The target was a bacterial HEAT repeat domain-containing protein.

Target sequence: MKFKNAFAPTEDELREWAKDPDAEYPDEMSQDWDLILADFDMAPTLITLACEESPNRKFFISCLYILAGDCVRVGVRKAAIEKVENLFKLVPKDAPKDLQLWIKRSQILFEQPSSYEYQGWGYGDLAYNSDT

Starting binder sequence: MLEIMLKALKELYEKLEEKGDEEGYDQVKKYEPEIKKFLKERADEIEKVGKKYDLSNEEDEEKFMVFLYRLIMREAERLKKEE

Co-folded model of the target and the binder:
Amino acid sequence: MKFKNAFAPTEDELREWAKDPDAEYPDEMSQDWDLILADFDMAPTLITLACEESPNRKFFISCLYILAGDCVRVGVRKAAIEKVENLFKLVPKDAPKDLQLWIKRSQILFEQPSSYEYQGWGYGDLAYNSDT
Amino acid sequence: MLEIMLKALKELYEKLEEKGDEEGYDQVKKYEPEIKKFLKERADEIEKVGKKYDLSNEEDEEKFMVFLYRLIMREAERLKKEE
Repeated sequence: MKFKNAFAPTEDELREWAKDPDAEYPDEMSQDWDLILADFDMAPTLITLACEESPNRKFFISCLYILAGDCVRVGVRKAAIEKVENLFKLVPKDAPKDLQLWIKRSQILFEQPSSYEYQGWGYGDLAYNSDT
Repeated sequence: MLEIMLKALKELYEKLEEKGDEEGYDQVKKYEPEIKKFLKERADEIEKVGKKYDLSNEEDEEKFMVFLYRLIMREAERLKKEE
């Protein structure tokens, strides 16, 4: 599918993309599109789409891991931690278990920043590892 | 744009040093020539991302710098995996 602006896609565009199991990343910045979407302005949309069933929903959770990991990756950023903690309030009680796990893992990370590990947080691979 | 990317690299080293992340610091430094080449080759695309931000605004500049830190660290990790 085509985005009007792949660096600031709308929720409806992302929902259409999420439902297509053959969807490809945008041509520009394709391998790093997750880094662009891992933005506090996008986070409510990422949470909403992570709660909807789709083939590509875990990509949105991977962006949330990148966003949370950023809080401690190059120094502990308390203001960013507070912003992420406010995002937890947007997650429904009946949210999918993998999204609930993102909350739990982020809280552990904020209590113990030395547990940051690049593959899981920097690439967001924890989104694809929902086993405890 | 190159000036801003080089600023991001300098600040990234400072932040990694302050955190005590010797492994991250050494990894970025090991691949610094390749990372600079990567940034130069993608400068047009990075500039398009930068248009999302008002770089005269301090908060927006910080968001763009965070994006650049992410991009640099990810490239260092890709290069490490290719060895």

All structures and outcomes here were computed from models, and none was measured.

With the binder's Tyr69 changed to Asp and Glu77 to His, the complex was predicted to be tighter than the starting one. Tyr69 had only grazed the target's Arg73 and Val74, whereas Asp69 formed a salt bridge with Arg73. His77, also on the third helix, kept a contact with the target's Tyr118. The new charge pair was a plausible source of the gain, though the edits came together. This became the working design.

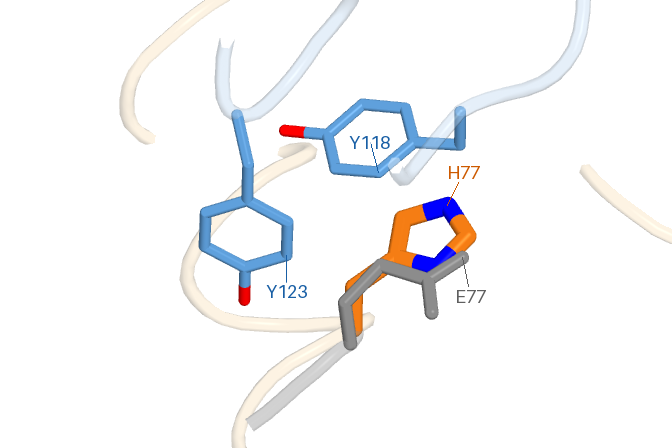
Glu77 to His beside the target's Tyr118 and Tyr123, with the old side chain gray, the new one orange and target residues blue. The close-ups each come from a single predicted structure, whose polar contacts are dashed; only those that persist from model to model count as bonds in the text.

Changing Glu45 to Asn and Glu62 to Asp seemed to help predicted binding. On the second helix, Glu45 had touched the target's Met29 and hydrogen bonded to its backbone. Asn45 lay against Phe7, Glu28 and Met29, bonding to the Glu28 backbone instead. Asp62 preserved a salt bridge to the target's Arg77. A neutral amide may have sat more comfortably beside acidic Glu28. Both edits were carried forward.

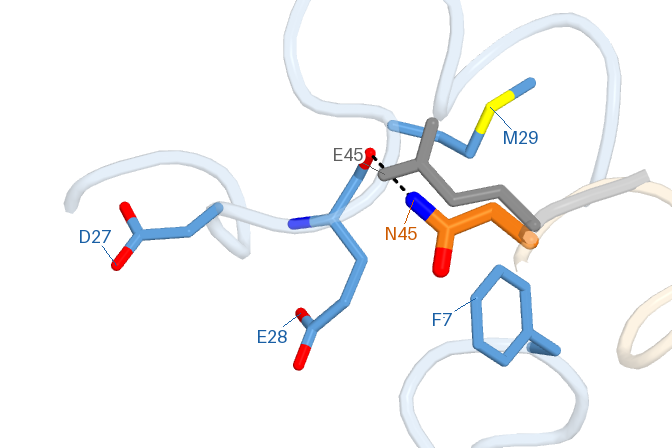
Glu45 to Asn, with the target's Phe7, Asp27, Glu28 and Met29.

Once Glu59 was changed to Asp, the binder was expected to grip about as tightly as the working design. The shorter acid lost the salt bridge to the target's Lys83, which suggested that this pair contributed little. Glu59 stayed.

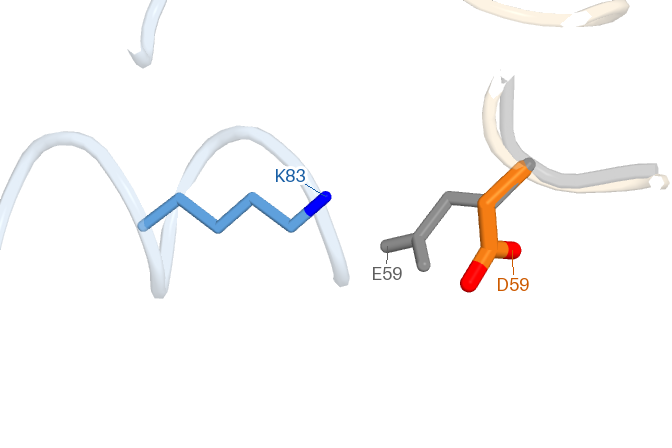
Glu59 to Asp, with the target's Lys83.

Adding Arg74 to Trp and His77 to Leu made predicted binding far weaker. The binder's Arg74 had formed salt bridges with the target's Asp32 and Asp34, hydrogen bonded to the backbone of Gln31 and Gly122, and rested against Leu35 and Tyr123. His77 had lain against Tyr118 and Tyr123. The edited binder could not be placed reliably, so its contacts were unknown, but a bulky, uncharged Trp could hardly replace that polar network. Neither edit was kept.

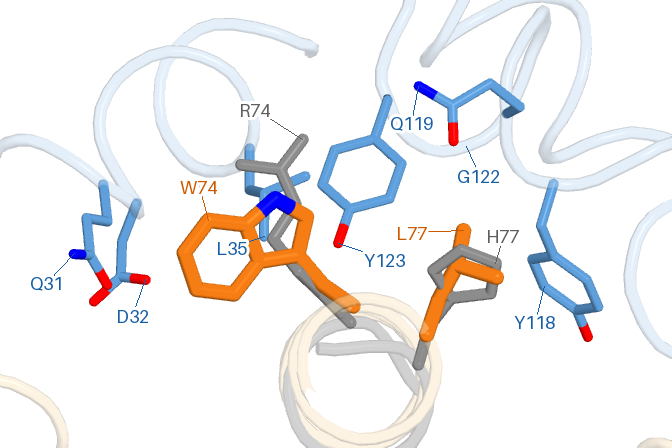
Arg74 to Trp and His77 to Leu, near the target's Gln31, Asp32, Leu35, Tyr118 and Tyr123.

The Asp69 to Asn design came out as lowering predicted affinity. Asn is about the size of Asp but has no charge, and the salt bridge to the target's Arg73 dwindled to a glancing contact. This single edit argued that the charge mattered, and that Asp69 had contributed to the first design's gain. Asp69 was retained.

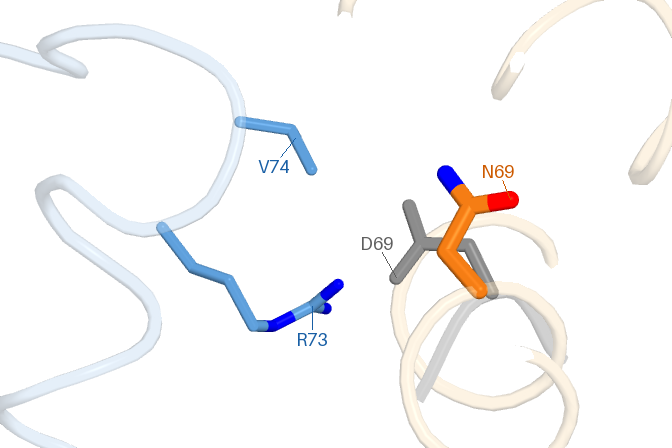
Asp69 to Asn, with the target's Arg73 and Val74.

With Lys63 changed to Glu, the complex was likely tighter than with the working design. Lys63, on the third helix, had by then been only brushing the target's Asp41. Glu63 lay against the target's Phe40 and formed a salt bridge with its Arg77, while the binder's Val66 and Met73 picked up contacts too. Reversing the charge apparently suited a position within reach of that arginine. Glu63 joined the working design.

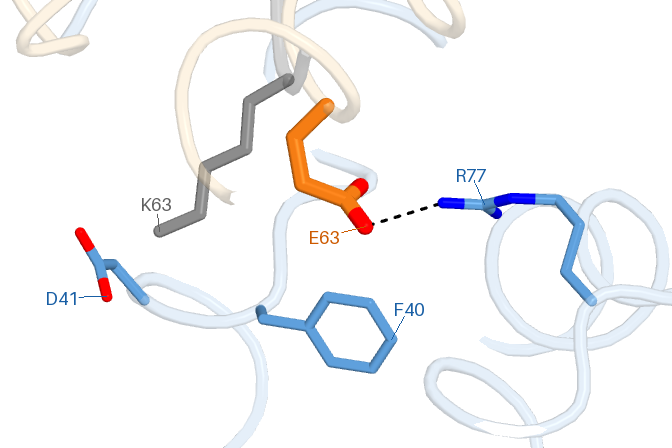
Lys63 to Glu, with the target's Phe40, Asp41 and Arg77.

Changing Arg42 to Asn and Lys48 to Gln seemed to do nothing to predicted binding. Arg42 had no stable partner at this stage, and Asn42 only skimmed the target's Met29. Gln48 leaned on the target's Phe7 as Lys48 had, so that contact apparently needed no charge. Neither edit was adopted.

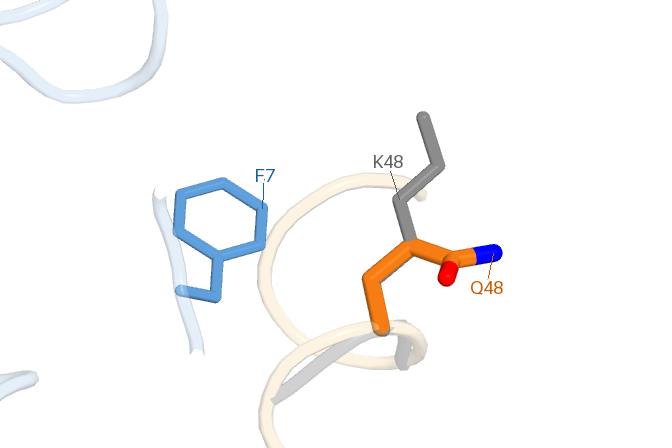
Lys48 to Gln, with the target's Phe7.

Once Glu59 was changed to Pro and Leu71 to Lys, the binder was expected to grip far more loosely. No dependable bound arrangement emerged. Glu59 had paired with the target's Lys83, and Leu71 had rested against its Met29 and Asp32. Lys may have put a charge where a nonpolar side chain fitted, while Pro may have disturbed the third helix. The two effects could not be separated, and both edits were dropped.

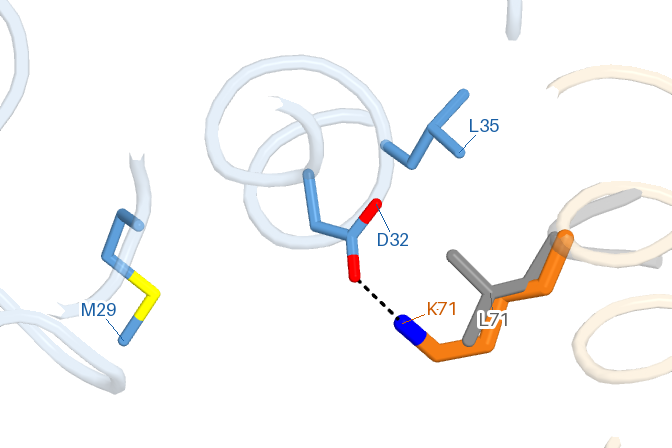
Leu71 to Lys, with the target's Met29, Asp32 and Leu35.

Adding Ser56 to Asp made no difference to modelled binding. Neither side chain made lasting contact with the target from this binder loop, so the new charge had no evident partner. Ser56 stayed.

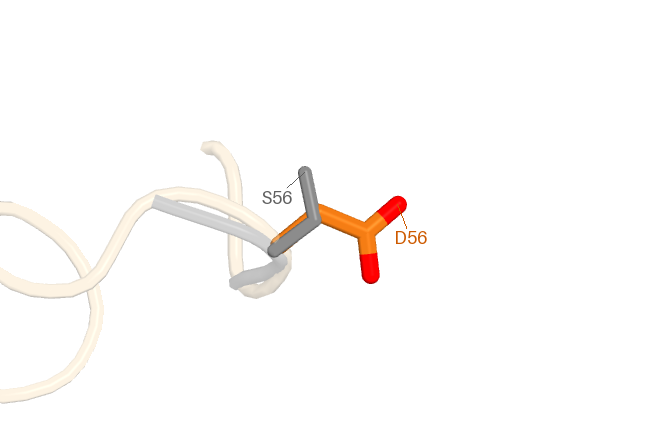
Ser56 to Asp, with no target residue near enough to draw.

The design with Lys48 to Tyr and Lys52 to Arg was predicted to preserve affinity. Tyr48 still lay against the target's Phe7. Arg52 reproduced the lysine's salt bridge to the target's Asp39 and its hydrogen bonds to the backbone of Phe7 and Ile36, adding some packing on Ile36. Either long, basic side chain seemed able to do this job. Both lysines remained.

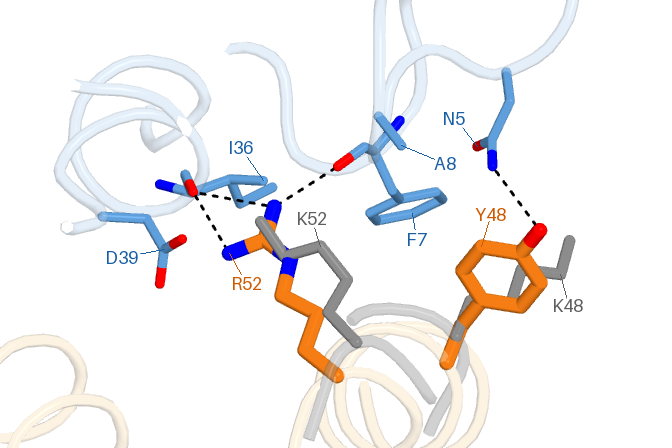
Lys52 to Arg and Lys48 to Tyr, near the target's Phe7, Ile36 and Asp39.

With Glu59 changed to Asp and Arg74 to Lys, the complex was likely far looser than with the working design. Asp59 again lost the target's Lys83, but that edit had been neutral alone, which pointed to position 74. Lys74 still reached the target's Gln31, Leu35 and Tyr123, yet lost both salt bridges and the bond to Gly122. Positive charge alone was apparently insufficient: arginine's broad guanidinium group can engage more partners than lysine's single amine. The design was set aside.

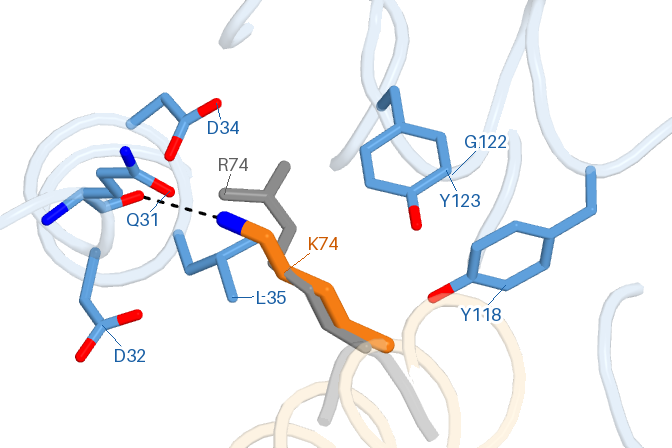
Arg74 to Lys, with target residues including Gln31, Asp32, Asp34, Gly122 and Tyr123.

The Glu82 to Ala edit seemed to leave predicted binding unchanged. This position, at the end of the third helix, had no steady contact with the target before or after. The edit was not kept.

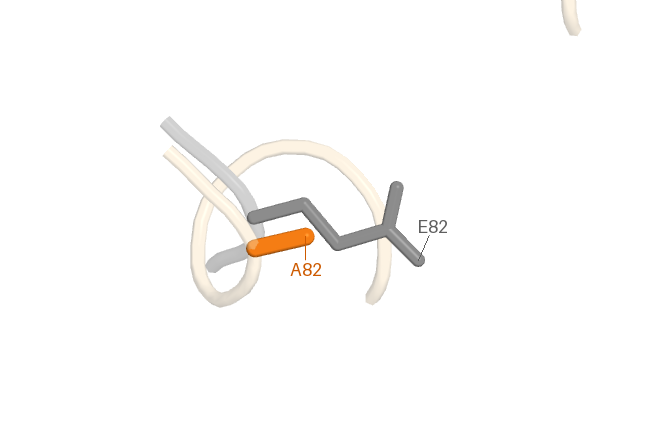
Glu82 to Ala, with no target residue close enough to show.

Once Ile46 was changed to Val and His77 to Ile, the binder was expected to hold the target much more loosely. Val46 lost a faint contact with the target's Met29. Ile77 touched the target's Tyr118 but not Tyr123, and the binder's Arg78 lost its salt bridge to Asp32. A branched, nonpolar residue may have fitted poorly beside the tyrosines, but these modest changes did not fully explain so large a drop. Both edits were discarded.

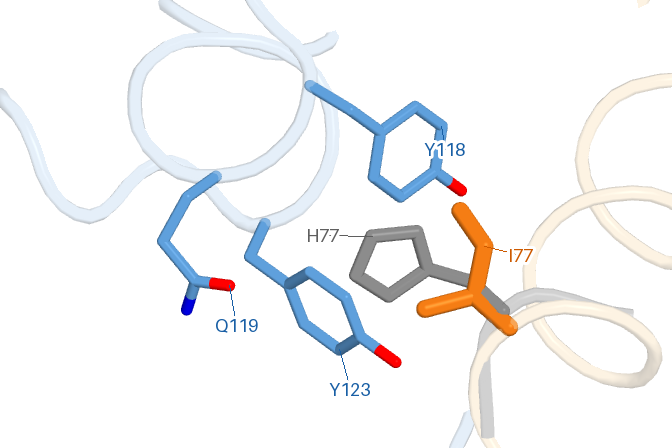
His77 to Ile, with the target's Tyr118, Gln119 and Tyr123.

Adding Lys52 to Gln and Val66 to Glu weakened predicted binding greatly. Gln52 touched the target's Phe7 and Ala8 but gave up the Asp39 salt bridge and both backbone hydrogen bonds. Glu66 gained a salt bridge to the target's Arg77 while losing valine's contact with the target's Asp70. Losing the basic anchor, bringing an acid near Asp70, or both could have been responsible. The working design stood.

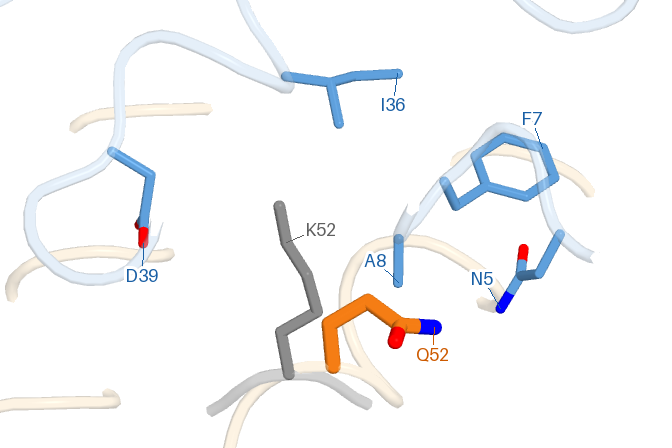
Lys52 to Gln, near the target's Phe7, Ala8, Ile36 and Asp39.

The design with Val66 to Leu and Arg74 to Gln was predicted to lower affinity sharply. Leu66 kept valine's contacts with the target's Asp70 and Arg77. Gln74 still touched the target's Leu35 and Tyr123 but lost all of the arginine's salt bridges and hydrogen bonds, and the binder's Asp69 also lost its bridge to the target's Arg73. Given the Lys and Trp designs, removing Arg74 was the likelier cause. Neither edit was kept.

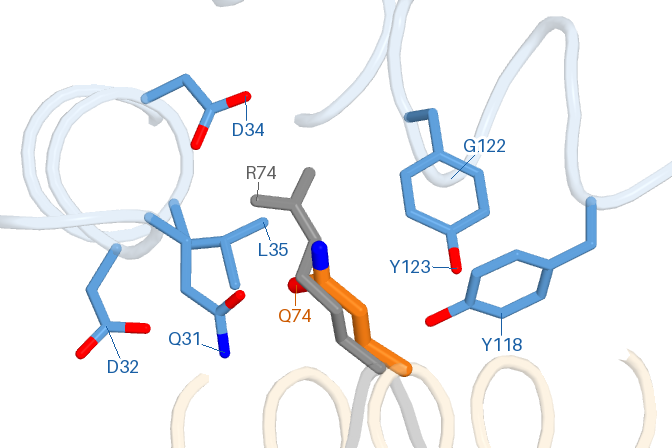
Arg74 to Gln, with target residues including Asp32, Asp34, Leu35 and Tyr123.

With Arg42 changed to Asn on its own, the complex was likely no different from the working design's. As before, a side chain with no stable partner gave way to one that just grazed the target's Met29. Arg42 stayed.

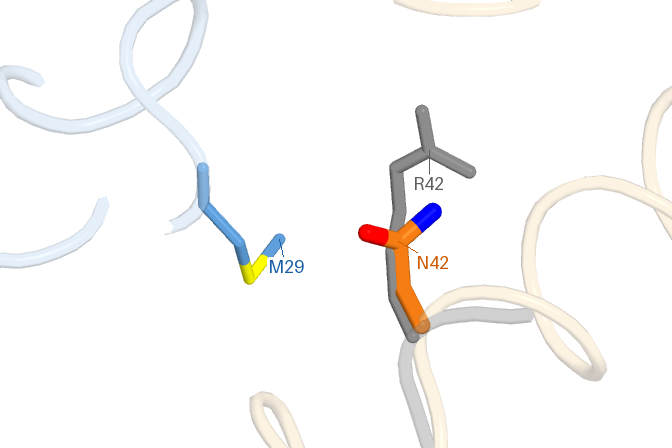
Arg42 to Asn, with the target's Met29.

Changing Phe38 to His and Asp62 to Ala seemed to hurt predicted binding. Both Phe38 and His38 only brushed the target's Asp32, and Asp62, like its replacement, had no steady partner by then. The binder's Arg70 and Leu71 lost some packing, perhaps through a small shift, but the edited residues' own contacts did not explain the result. Both edits were dropped.

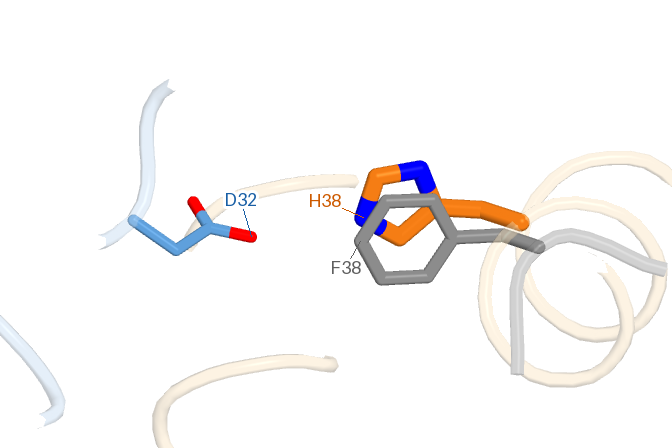
Phe38 to His, with the target's Asp32.

Once Lys48 was changed to Leu and Glu63 to Pro, the binder was expected to grip far more loosely. Leu48 kept the contact with the target's Phe7, as Gln and Tyr had. Pro63 lost the target's Phe40 and Arg77, although the binder's Glu61 picked up a salt bridge to the latter. Proline, which cannot donate a helical backbone hydrogen bond, was the stronger suspect. The design was not carried forward.

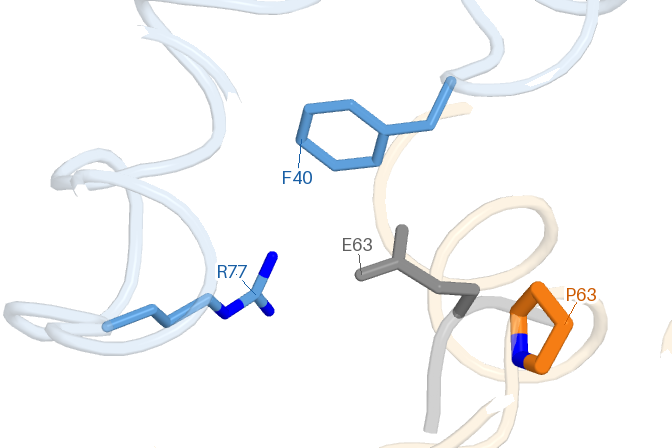
Glu63 to Pro, with the target's Phe40 and Arg77.

Adding Glu83 to Asp made predicted binding no different. Neither acid engaged the target consistently from the binder's C-terminus, and Glu83 stayed.

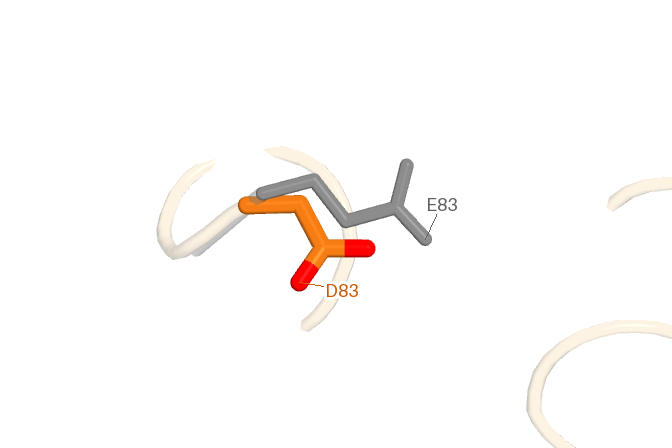
Glu83 to Asp, with no target residue within drawing range.

The best design overall carried Glu45 to Asn, Glu62 to Asp, Lys63 to Glu, Tyr69 to Asp and Glu77 to His, and was predicted to bind far better than the starting binder.

Final binder sequence: MLEIMLKALKELYEKLEEKGDEEGYDQVKKYEPEIKKFLKERADNIEKVGKKYDLSNEEDEDEFMVFLDRLIMREAHRLKKEE

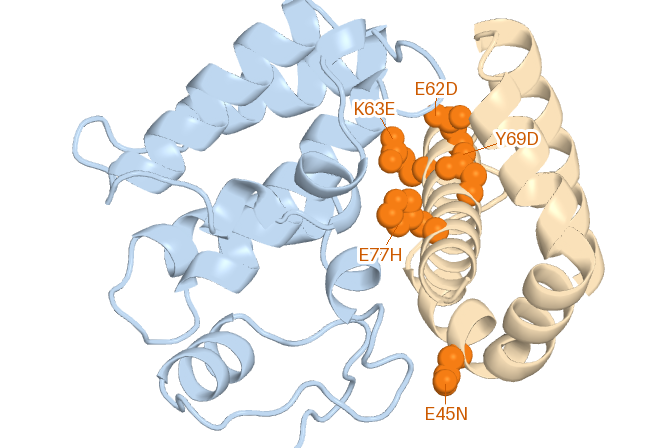
The whole final complex, with the target pale blue, the binder pale orange and the changed side chains as orange spheres.

The predictions favored matching the target's charges patch by patch, mainly from the binder's third helix. Arg74 had the strongest case, bridging the target's Asp32 and Asp34 while bonding to nearby backbone. Acids suited binder positions 63 and 69, facing the target's Arg77 and Arg73. On the second helix, Lys or Arg at 52 served the target's Asp39, and neutral Asn at 45 fitted beside Phe7 and Met29.

The favored design also kept nonpolar Val66 and Leu71, with His77 against the target's Tyr118 and Tyr123, though the evidence for these came from paired edits. The binder's Val49, Phe67 and Arg70 made extensive contacts around the target's Leu35 and Ile36 but were never varied. Binder positions 42, 48, 56, 82 and 83 tolerated substitutions, as did 59 with Asp.

The predictions argued against replacing Arg74, even with Lys, or neutralizing Asp69. More tentatively, they disfavored losing the positive charge at 52, adding charge at 66 or 71, placing Leu or Ile at 77, and putting proline in the third helix.